Q: How does an antibody grip a helical surface where leucine, methionine and valine lie among glutamates and arginines? It has to cover nonpolar side chains while accommodating the charges beside them. The target is a PCRF domain-containing protein from Lactobacillales, and the binder is an antibody Fv.

Target: MDKILEQLDGLLDRYEELQELMSDPEVISDTKRYLALSKEEGGMRDVVAAYKKYKQVLSDIKESEEVLRESKDDD

Starting design: VH: EVQLVESGGGLVQPGGSLRLSCAASGFILFLNLIHWVRQAPGKGLEWVASIQVISGTTYYADSVKGRFTISADTSKNTAYLQMNSLRAEDTAVYYCAREAYNAIAYWGQGTLVTVSS VL: DIQMTQSPSSLSASVGDRVTITCRASQRVQYDHYLAWYQQKPGKAPKLLIYSASSLQSGVPSRFSGSRSGTDFTLTISSLQPEDFATYYCQQRTPDLIYTFGQGTKVEIK

In silico complex, binder last:
């Protein structure tokens, strides 16, 4: 069963692929191709940004918990 | 559980139109890349169209460009394939599918479209 | 504009045999994550077996494996089982989300 986070990981992966494509000179010179990719990128941009921020917050919490565990063990 | 259920297939004359539906459950259509893939009787798989639902961006095989339109209604969690100017060579089972892992991971059971006089 | 040519078109094999199916792209595929294999039994929808050239989908037996060398993309069944008699398709996509399937390989009981 897929979860919301797995679906968001899929969007993140596609977004990163789009960023790489949209910086390729061969793609930039192909107006129809670039416009389609740009529409796809723009439509997911805000959701991907929010998801990246969420993931960073979770990572920061995990690191802080590990530091607290290590300090407690010194006692 | 992920499910896709196609409907709307049937017999239609050449030049006619038909709209296929794909009811999705177990995932949020809005966050996903949805495909239609077809298979003519006794033949292989042929990709038809895709929609990245969040952006509304669509991609089509050359064989159907200008005749078929893929769309989605997020309030119904349902994707559609509008097929116009149908030809005998469009006769096939049409599968709706969902992308995962950069592959077409989840498939419906298909709906048969027959284009015949 | 990539074409996928699958060989053989059909084969006959016995339970226990090692089976190899090859799919050739018309030009080098840059990334493995564009490549997949599917199994299809009569009257059923295709089932994803392998994604990203060599990664097994959940629930797929370990006798299935995939690999890539240049433009050649290979599916191997190390010891064929009765439930493996089916048609197999390779598939490649482009970054522009254009999808191409091989023509299929039918694996039949001998």
């Amino acid at each position: 069963m897929d979860k919301i986070l797995e679906q968001l990981d899929g969007l993140l992966d596609r977004y990163e692929e789009l960023q790489e494509l949209m910086s390729d000179p061969e793609v930039i010179s192909d107006t129809k191709r670039y416009l389609a990719l740009s529409k796809e990128e723009g439509g997911m941009r805000d959701v991907v940004a929010a998801y990246k921020k969420y993931k960073q917050v979770l990572s920061d919490i995990k690191e802080s918990e590990e530091v607290l565990r290590e300090s407690k063990d010194d006692d | 559980e992920v499910q896709l259920v196609e409907s709307g297939g049937g017999l239609v004359q050449p030049g006619g139109s038909l709209r296929l539906s794909c009811a999705a459950s177990g995932f949020i259509l809005f966050l996903n890349l949805i495909h239609w893939v077809r298979q003519a009787p006794g033949k292989g798989l042929e990709w038809v169209a895709s929609i990245q639902v969040i952006s509304g961006t669509t991609y089509y095989a050359d064989s159907v460009k200008g005749r078929f339109t893929i769309s989605a209604d997020t309030s119904k969690n349902t994707a559609y394939l509008q097929m116009n100017s149908l030809r005998a060579e469009d006769t096939a089972v049409y599968y709706c599918a969902r992308e995962a892992y950069n592959a077409i991971a989840y498939w419906g059971q298909g709906t048969l479209v027959t284009v015949s006089s | 504009d990539i074409q996928m040519t699958q060989s053989p078109s059909s084969l006959s094999a016995s339970v226990g045999d090692r089976v190899t199916i090859t799919c050739r792209a018309s030009q080098r595929v840059q990334y493995d994550h564009y490549l997949a294999w599917y199994q299809q039994k009569p009257g059923k929808a295709p089932k994803l077996l392998i994604y990203s050239a060599s990664s097994l989908q959940s629930g797929v037996p370990s006798r299935f494996s995939g690999s890539r060398s240049g433009t050649d993309f290979t599916l191997t069944i190390s010891s064929l089982q009765p439930e493996d008699f089916a048609t197999y398709y390779c598939q490649q996509r482009t970054p522009d989300l254009i999808y191409t399937f091989g023509q299929g390989t039918k694996v039949e009981i001998k």

A: Nothing here is tested in an assay, so the structures and all effects on binding are model predictions. Numbering is sequential along each chain. Each trial is compared with the reference, the best design so far.

Q: What happens with heavy I54N, in CDR-H2?

A: Predicted affinity is lower. Heavy Ile54 lies against target Leu11, Gly43, Met44 and Val47, whereas asparagine keeps only Met44. A polar amide probably makes a poor cover for this nonpolar patch, and isoleucine stays.

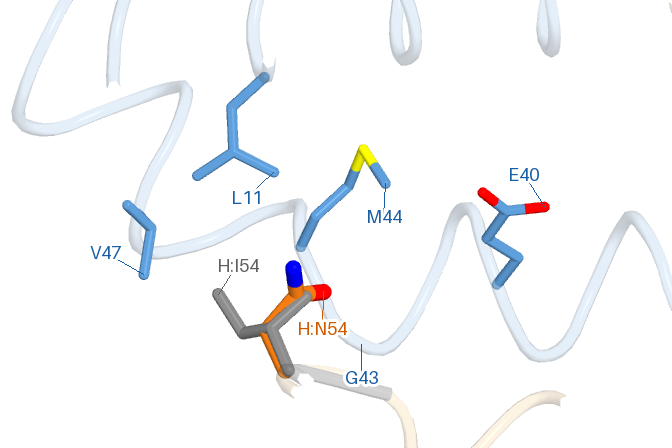
Heavy I54N, with the old side chain gray, the new one orange, and target residues including Leu11, Met44 and Val47 blue. The close-ups each come from a single predicted structure, whose polar contacts are dashed; the text follows the consensus of the predictions, so the two can differ.

Q: And light P95L, in CDR-L3?

A: Predicted affinity is about the same, so proline stays. Leucine preserves the backbone hydrogen bond to target Arg14 and the contact with Leu21, and adds target Glu17. Losses elsewhere may offset that: heavy Ile54 leaves target Gly43 and Met44, and heavy Thr57 loses its hydrogen bond to the target Glu40 backbone.

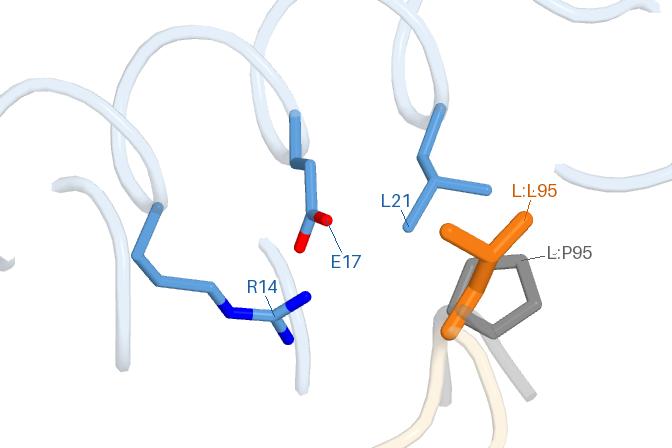
Light P95L beside target Arg14, Glu17 and Leu21.

Q: What about heavy Y106I, in CDR-H3?

A: It makes little difference to predicted affinity and is not kept. Neither side chain has a consistent contact with the target.

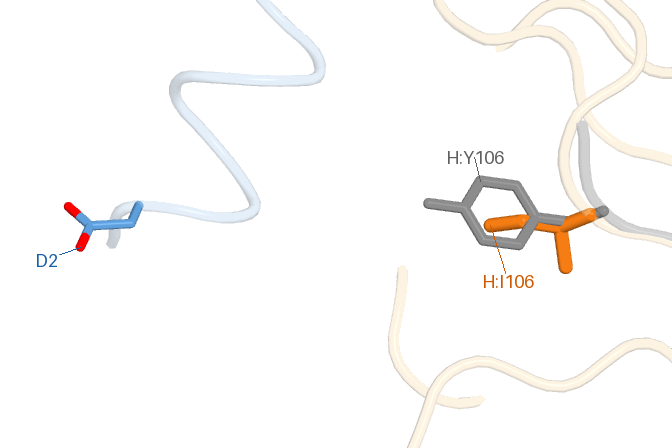
Heavy Y106I with target Asp2.

Q: How does light D96S, in CDR-L3, fare?

A: Predicted affinity holds roughly level. Light Asp96 rests against target Arg33 and forms a salt bridge, while serine only grazes it, and heavy Ile54 loses target Gly43. The bridge seems to contribute little, perhaps because water competes for both charges. Aspartate remains.

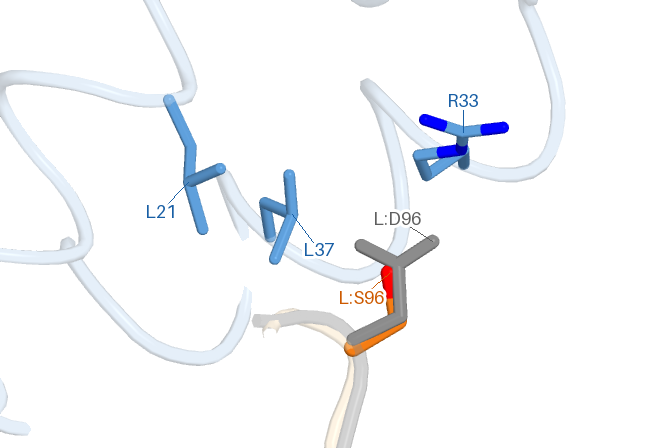
Light D96S near target Leu21, Arg33 and Leu37.

Q: What does heavy Y59G do in CDR-H2?

A: It gives higher predicted affinity and becomes the reference. Heavy Tyr59 hydrogen-bonds to target Glu40, whereas glycine makes no lasting contact. Heavy Thr57 also loses its hold on that glutamate, and heavy Ile54 loses target Gly43. These losses do not explain the gain. Removing the ring may relieve crowding or let the loop relax.

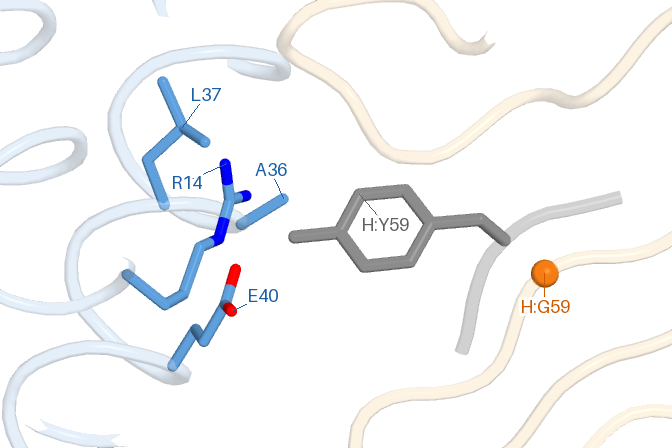
Heavy Y59G with target Arg14, Ala36, Leu37 and Glu40.

Q: With that carried forward, what about light H33R, in CDR-L1?

A: Predicted affinity is higher, and the substitution joins the reference. The histidine has no regular partner, but arginine lies against target Glu17 and forms salt bridges with it and Glu20. A long, positive side chain plausibly suits these acids, which sit about a helical turn apart. Heavy Asn102 also gains a hydrogen bond to target Asp13.

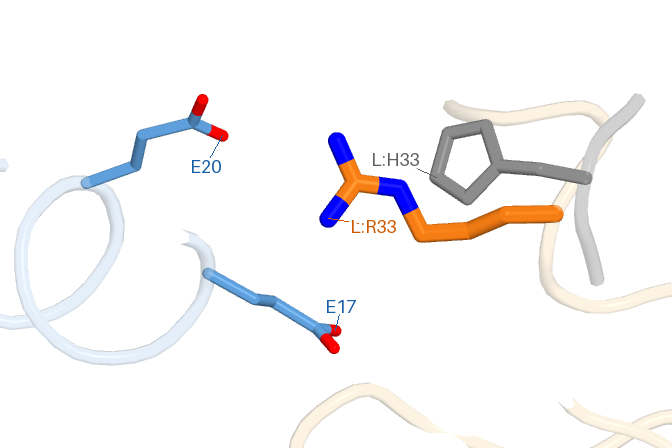
Light H33R beside target Glu17 and Glu20.

Q: And heavy N32S, in CDR-H1?

A: There is no clear change in predicted affinity, so asparagine stays. Both residues hydrogen-bond to target Gln7. Heavy Arg98 and Tyr101 pick up contacts with target Glu6, while heavy Gln52 loses target Met44, with no evident net benefit.

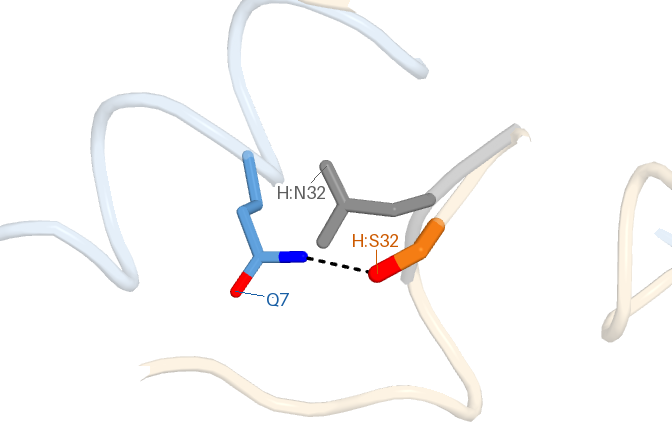
Heavy N32S beside target Gln7.

Q: What comes of heavy Q52R, in CDR-H2?

A: This trial has higher predicted affinity and becomes the reference. Glutamine touches target Glu40 and Met44 and hydrogen-bonds to the glutamate. Arginine touches both too, forms a salt bridge with Glu40, and lies against target Arg14. Heavy Thr57 also settles against target Lys39 and Glu40. The charge pairing and added packing seem to outweigh any repulsion between the arginines.

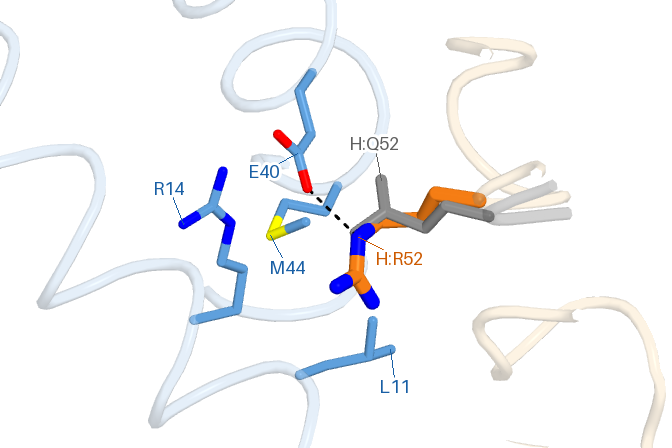
Heavy Q52R among target Leu11, Arg14, Glu40 and Met44.

Q: Back in CDR-L3, how does light P95Y compare?

A: Predicted affinity is essentially unchanged. Tyrosine retains proline's backbone hydrogen bond to target Arg14 and its contact with Leu21. It also reaches target Val27, Arg33 and Leu37, hydrogen-bonding to that arginine. The wider footprint brings no clear advantage, so proline remains.

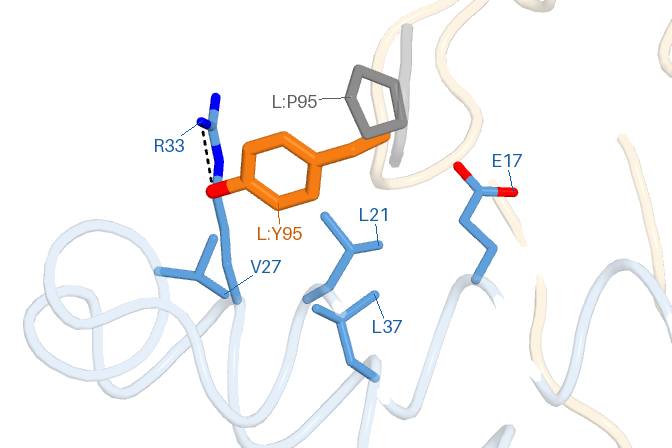
Light P95Y with target Leu21, Val27, Arg33 and Leu37.

Q: What about heavy S55R, in CDR-H2?

A: Predicted affinity is far lower, and serine stays. Heavy Ser55 fits against target Glu40 and Gly43, but arginine keeps only Gly43. Heavy Ile54 also loses target Leu11, and heavy Thr57 loses target Lys39. The bulky side chain probably displaces the loop, and its charge may be unwelcome near that lysine.

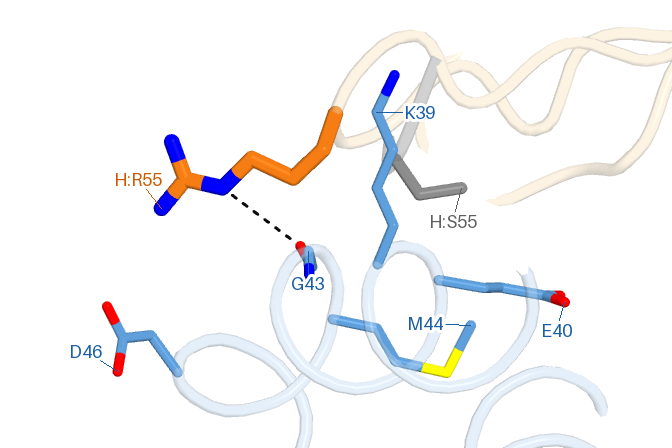
Heavy S55R near target Lys39, Glu40, Gly43, Met44 and Asp46.

Q: And heavy N102D, in CDR-H3?

A: It leaves predicted affinity about where it is. Asparagine's hydrogen bond to target Asp13 disappears, and aspartate puts a negative charge near target Glu17. Both look unfavorable, so the contacts do not account for the tolerance. The reference keeps asparagine.

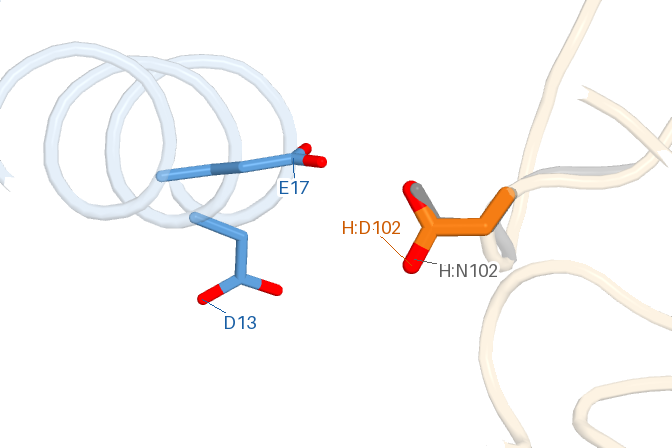
Heavy N102D with target Asp13 and Glu17.

Q: How does heavy G26V, in CDR-H1, turn out?

A: Predicted affinity is similar, and glycine stays. It has no stable target contact, and valine merely brushes target Lys3. Heavy Asn32 gains packing against target Gln7, and heavy Tyr101 a hydrogen bond to target Glu6, to little apparent effect.

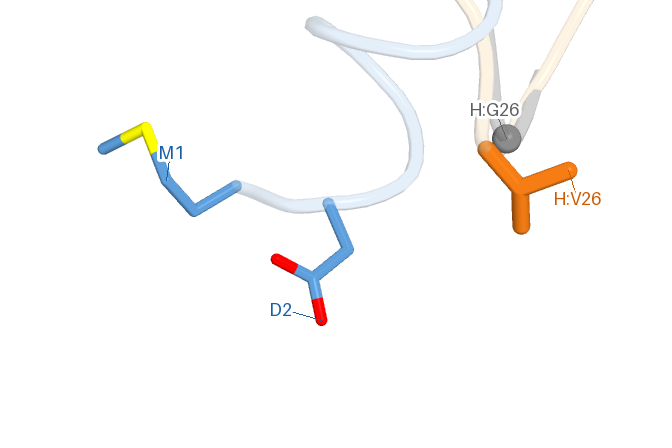
Heavy G26V with target Met1 and Asp2.

Q: What does heavy S55V do in CDR-H2?

A: It lowers predicted affinity, though less than arginine does. Valine touches target Glu40 and Gly43 just as serine does, but heavy Ile54 loses target Met44. Both replacements are larger than serine and lack its hydroxyl, which suggests that this close approach to the helix needs a small, perhaps polar, residue. Serine is retained.

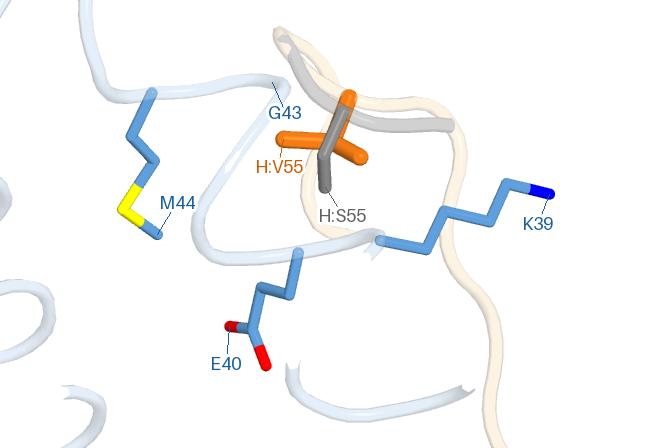
Heavy S55V near target Lys39, Glu40, Gly43 and Met44.

Q: And heavy I28L, in CDR-H1?

A: The two are about level in predicted affinity, so isoleucine stays. Either side chain rests on target Ile4, and the hydrogen bond to target Gln7 persists, as one might expect of a bond made through the backbone.

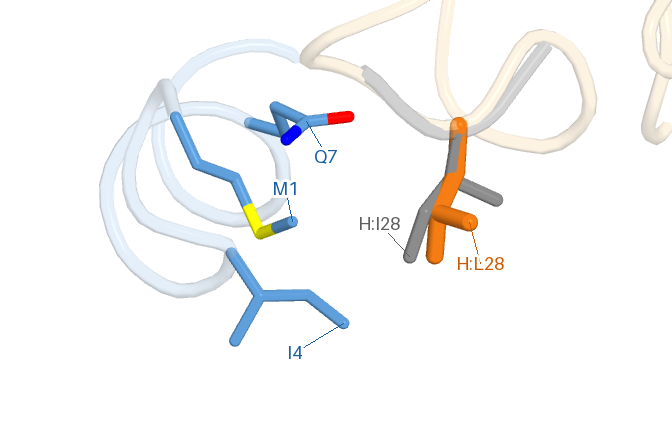
Heavy I28L with target Met1, Ile4 and Gln7.

Q: What happens with heavy R52Y, in CDR-H2?

A: Predicted affinity is lower, and arginine remains. Tyrosine keeps contact with target Arg14 and Met44 and adds Leu11, but gives up both the packing and the salt bridge with target Glu40. Heavy Leu31 also loses target Gln7 and Leu11. Since arginine outperforms both glutamine and tyrosine, its positive charge probably matters, and the ring may also crowd heavy Leu31.

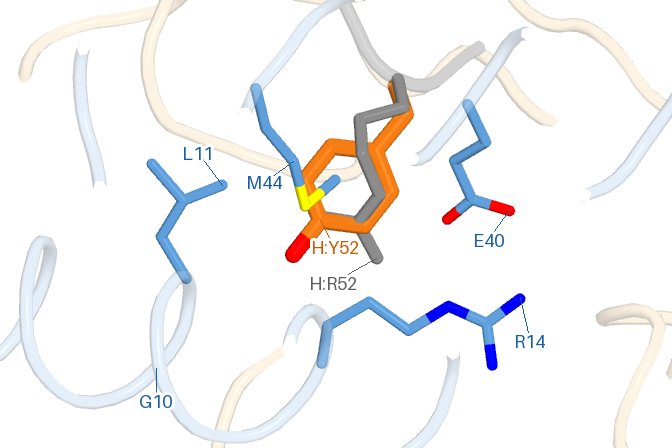
Heavy R52Y among target Leu11, Arg14, Glu40 and Met44.

Q: Which design is best overall?

A: The one carrying heavy Y59G + heavy Q52R + light H33R. Its predicted affinity is far higher than the starting design's, and its interface is modelled with confidence.

Final design: VH: EVQLVESGGGLVQPGGSLRLSCAASGFILFLNLIHWVRQAPGKGLEWVASIRVISGTTGYADSVKGRFTISADTSKNTAYLQMNSLRAEDTAVYYCAREAYNAIAYWGQGTLVTVSS VL: DIQMTQSPSSLSASVGDRVTITCRASQRVQYDRYLAWYQQKPGKAPKLLIYSASSLQSGVPSRFSGSRSGTDFTLTISSLQPEDFATYYCQQRTPDLIYTFGQGTKVEIK

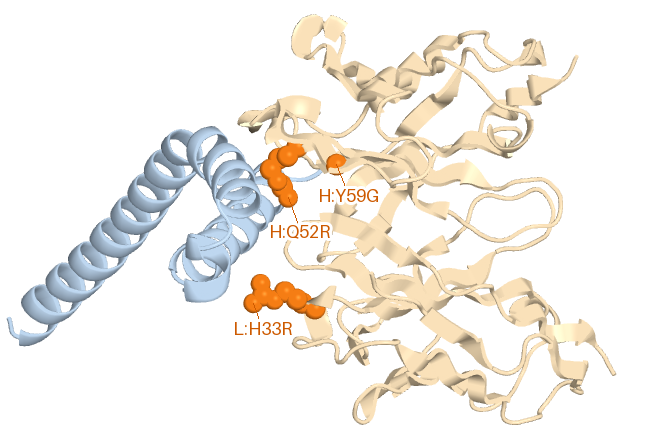
The final complex, with the target pale blue, the binder pale orange, and side chains that differ from the start as orange spheres.

Q: So what does this target want from a binder?

A: The predictions favor long, positive side chains placed to meet its glutamates: heavy Arg52 at target Glu40, and light Arg33 at target Glu17, which light Tyr34 and Arg93 also engage. The bridge to target Glu20 does not persist in the final model.

In CDR-H2 they also favor a hydrophobic residue at heavy 54, covering target Leu11, Met44 and Val47, a small serine at heavy 55, and glycine over tyrosine at heavy 59. Nonpolar heavy Ile28 and Leu31 cover the stretch from target Ile4 to Leu11, while heavy Asn32 hydrogen-bonds to target Gln7. Light 95 and 96 touch the target but tolerate the substitutions tried.

The predictions argue against a polar amide at heavy 54, added bulk at heavy 55, and trading the charge at heavy 52 for an aromatic ring. Arginine appears to help only where it has both room and an acidic partner within reach.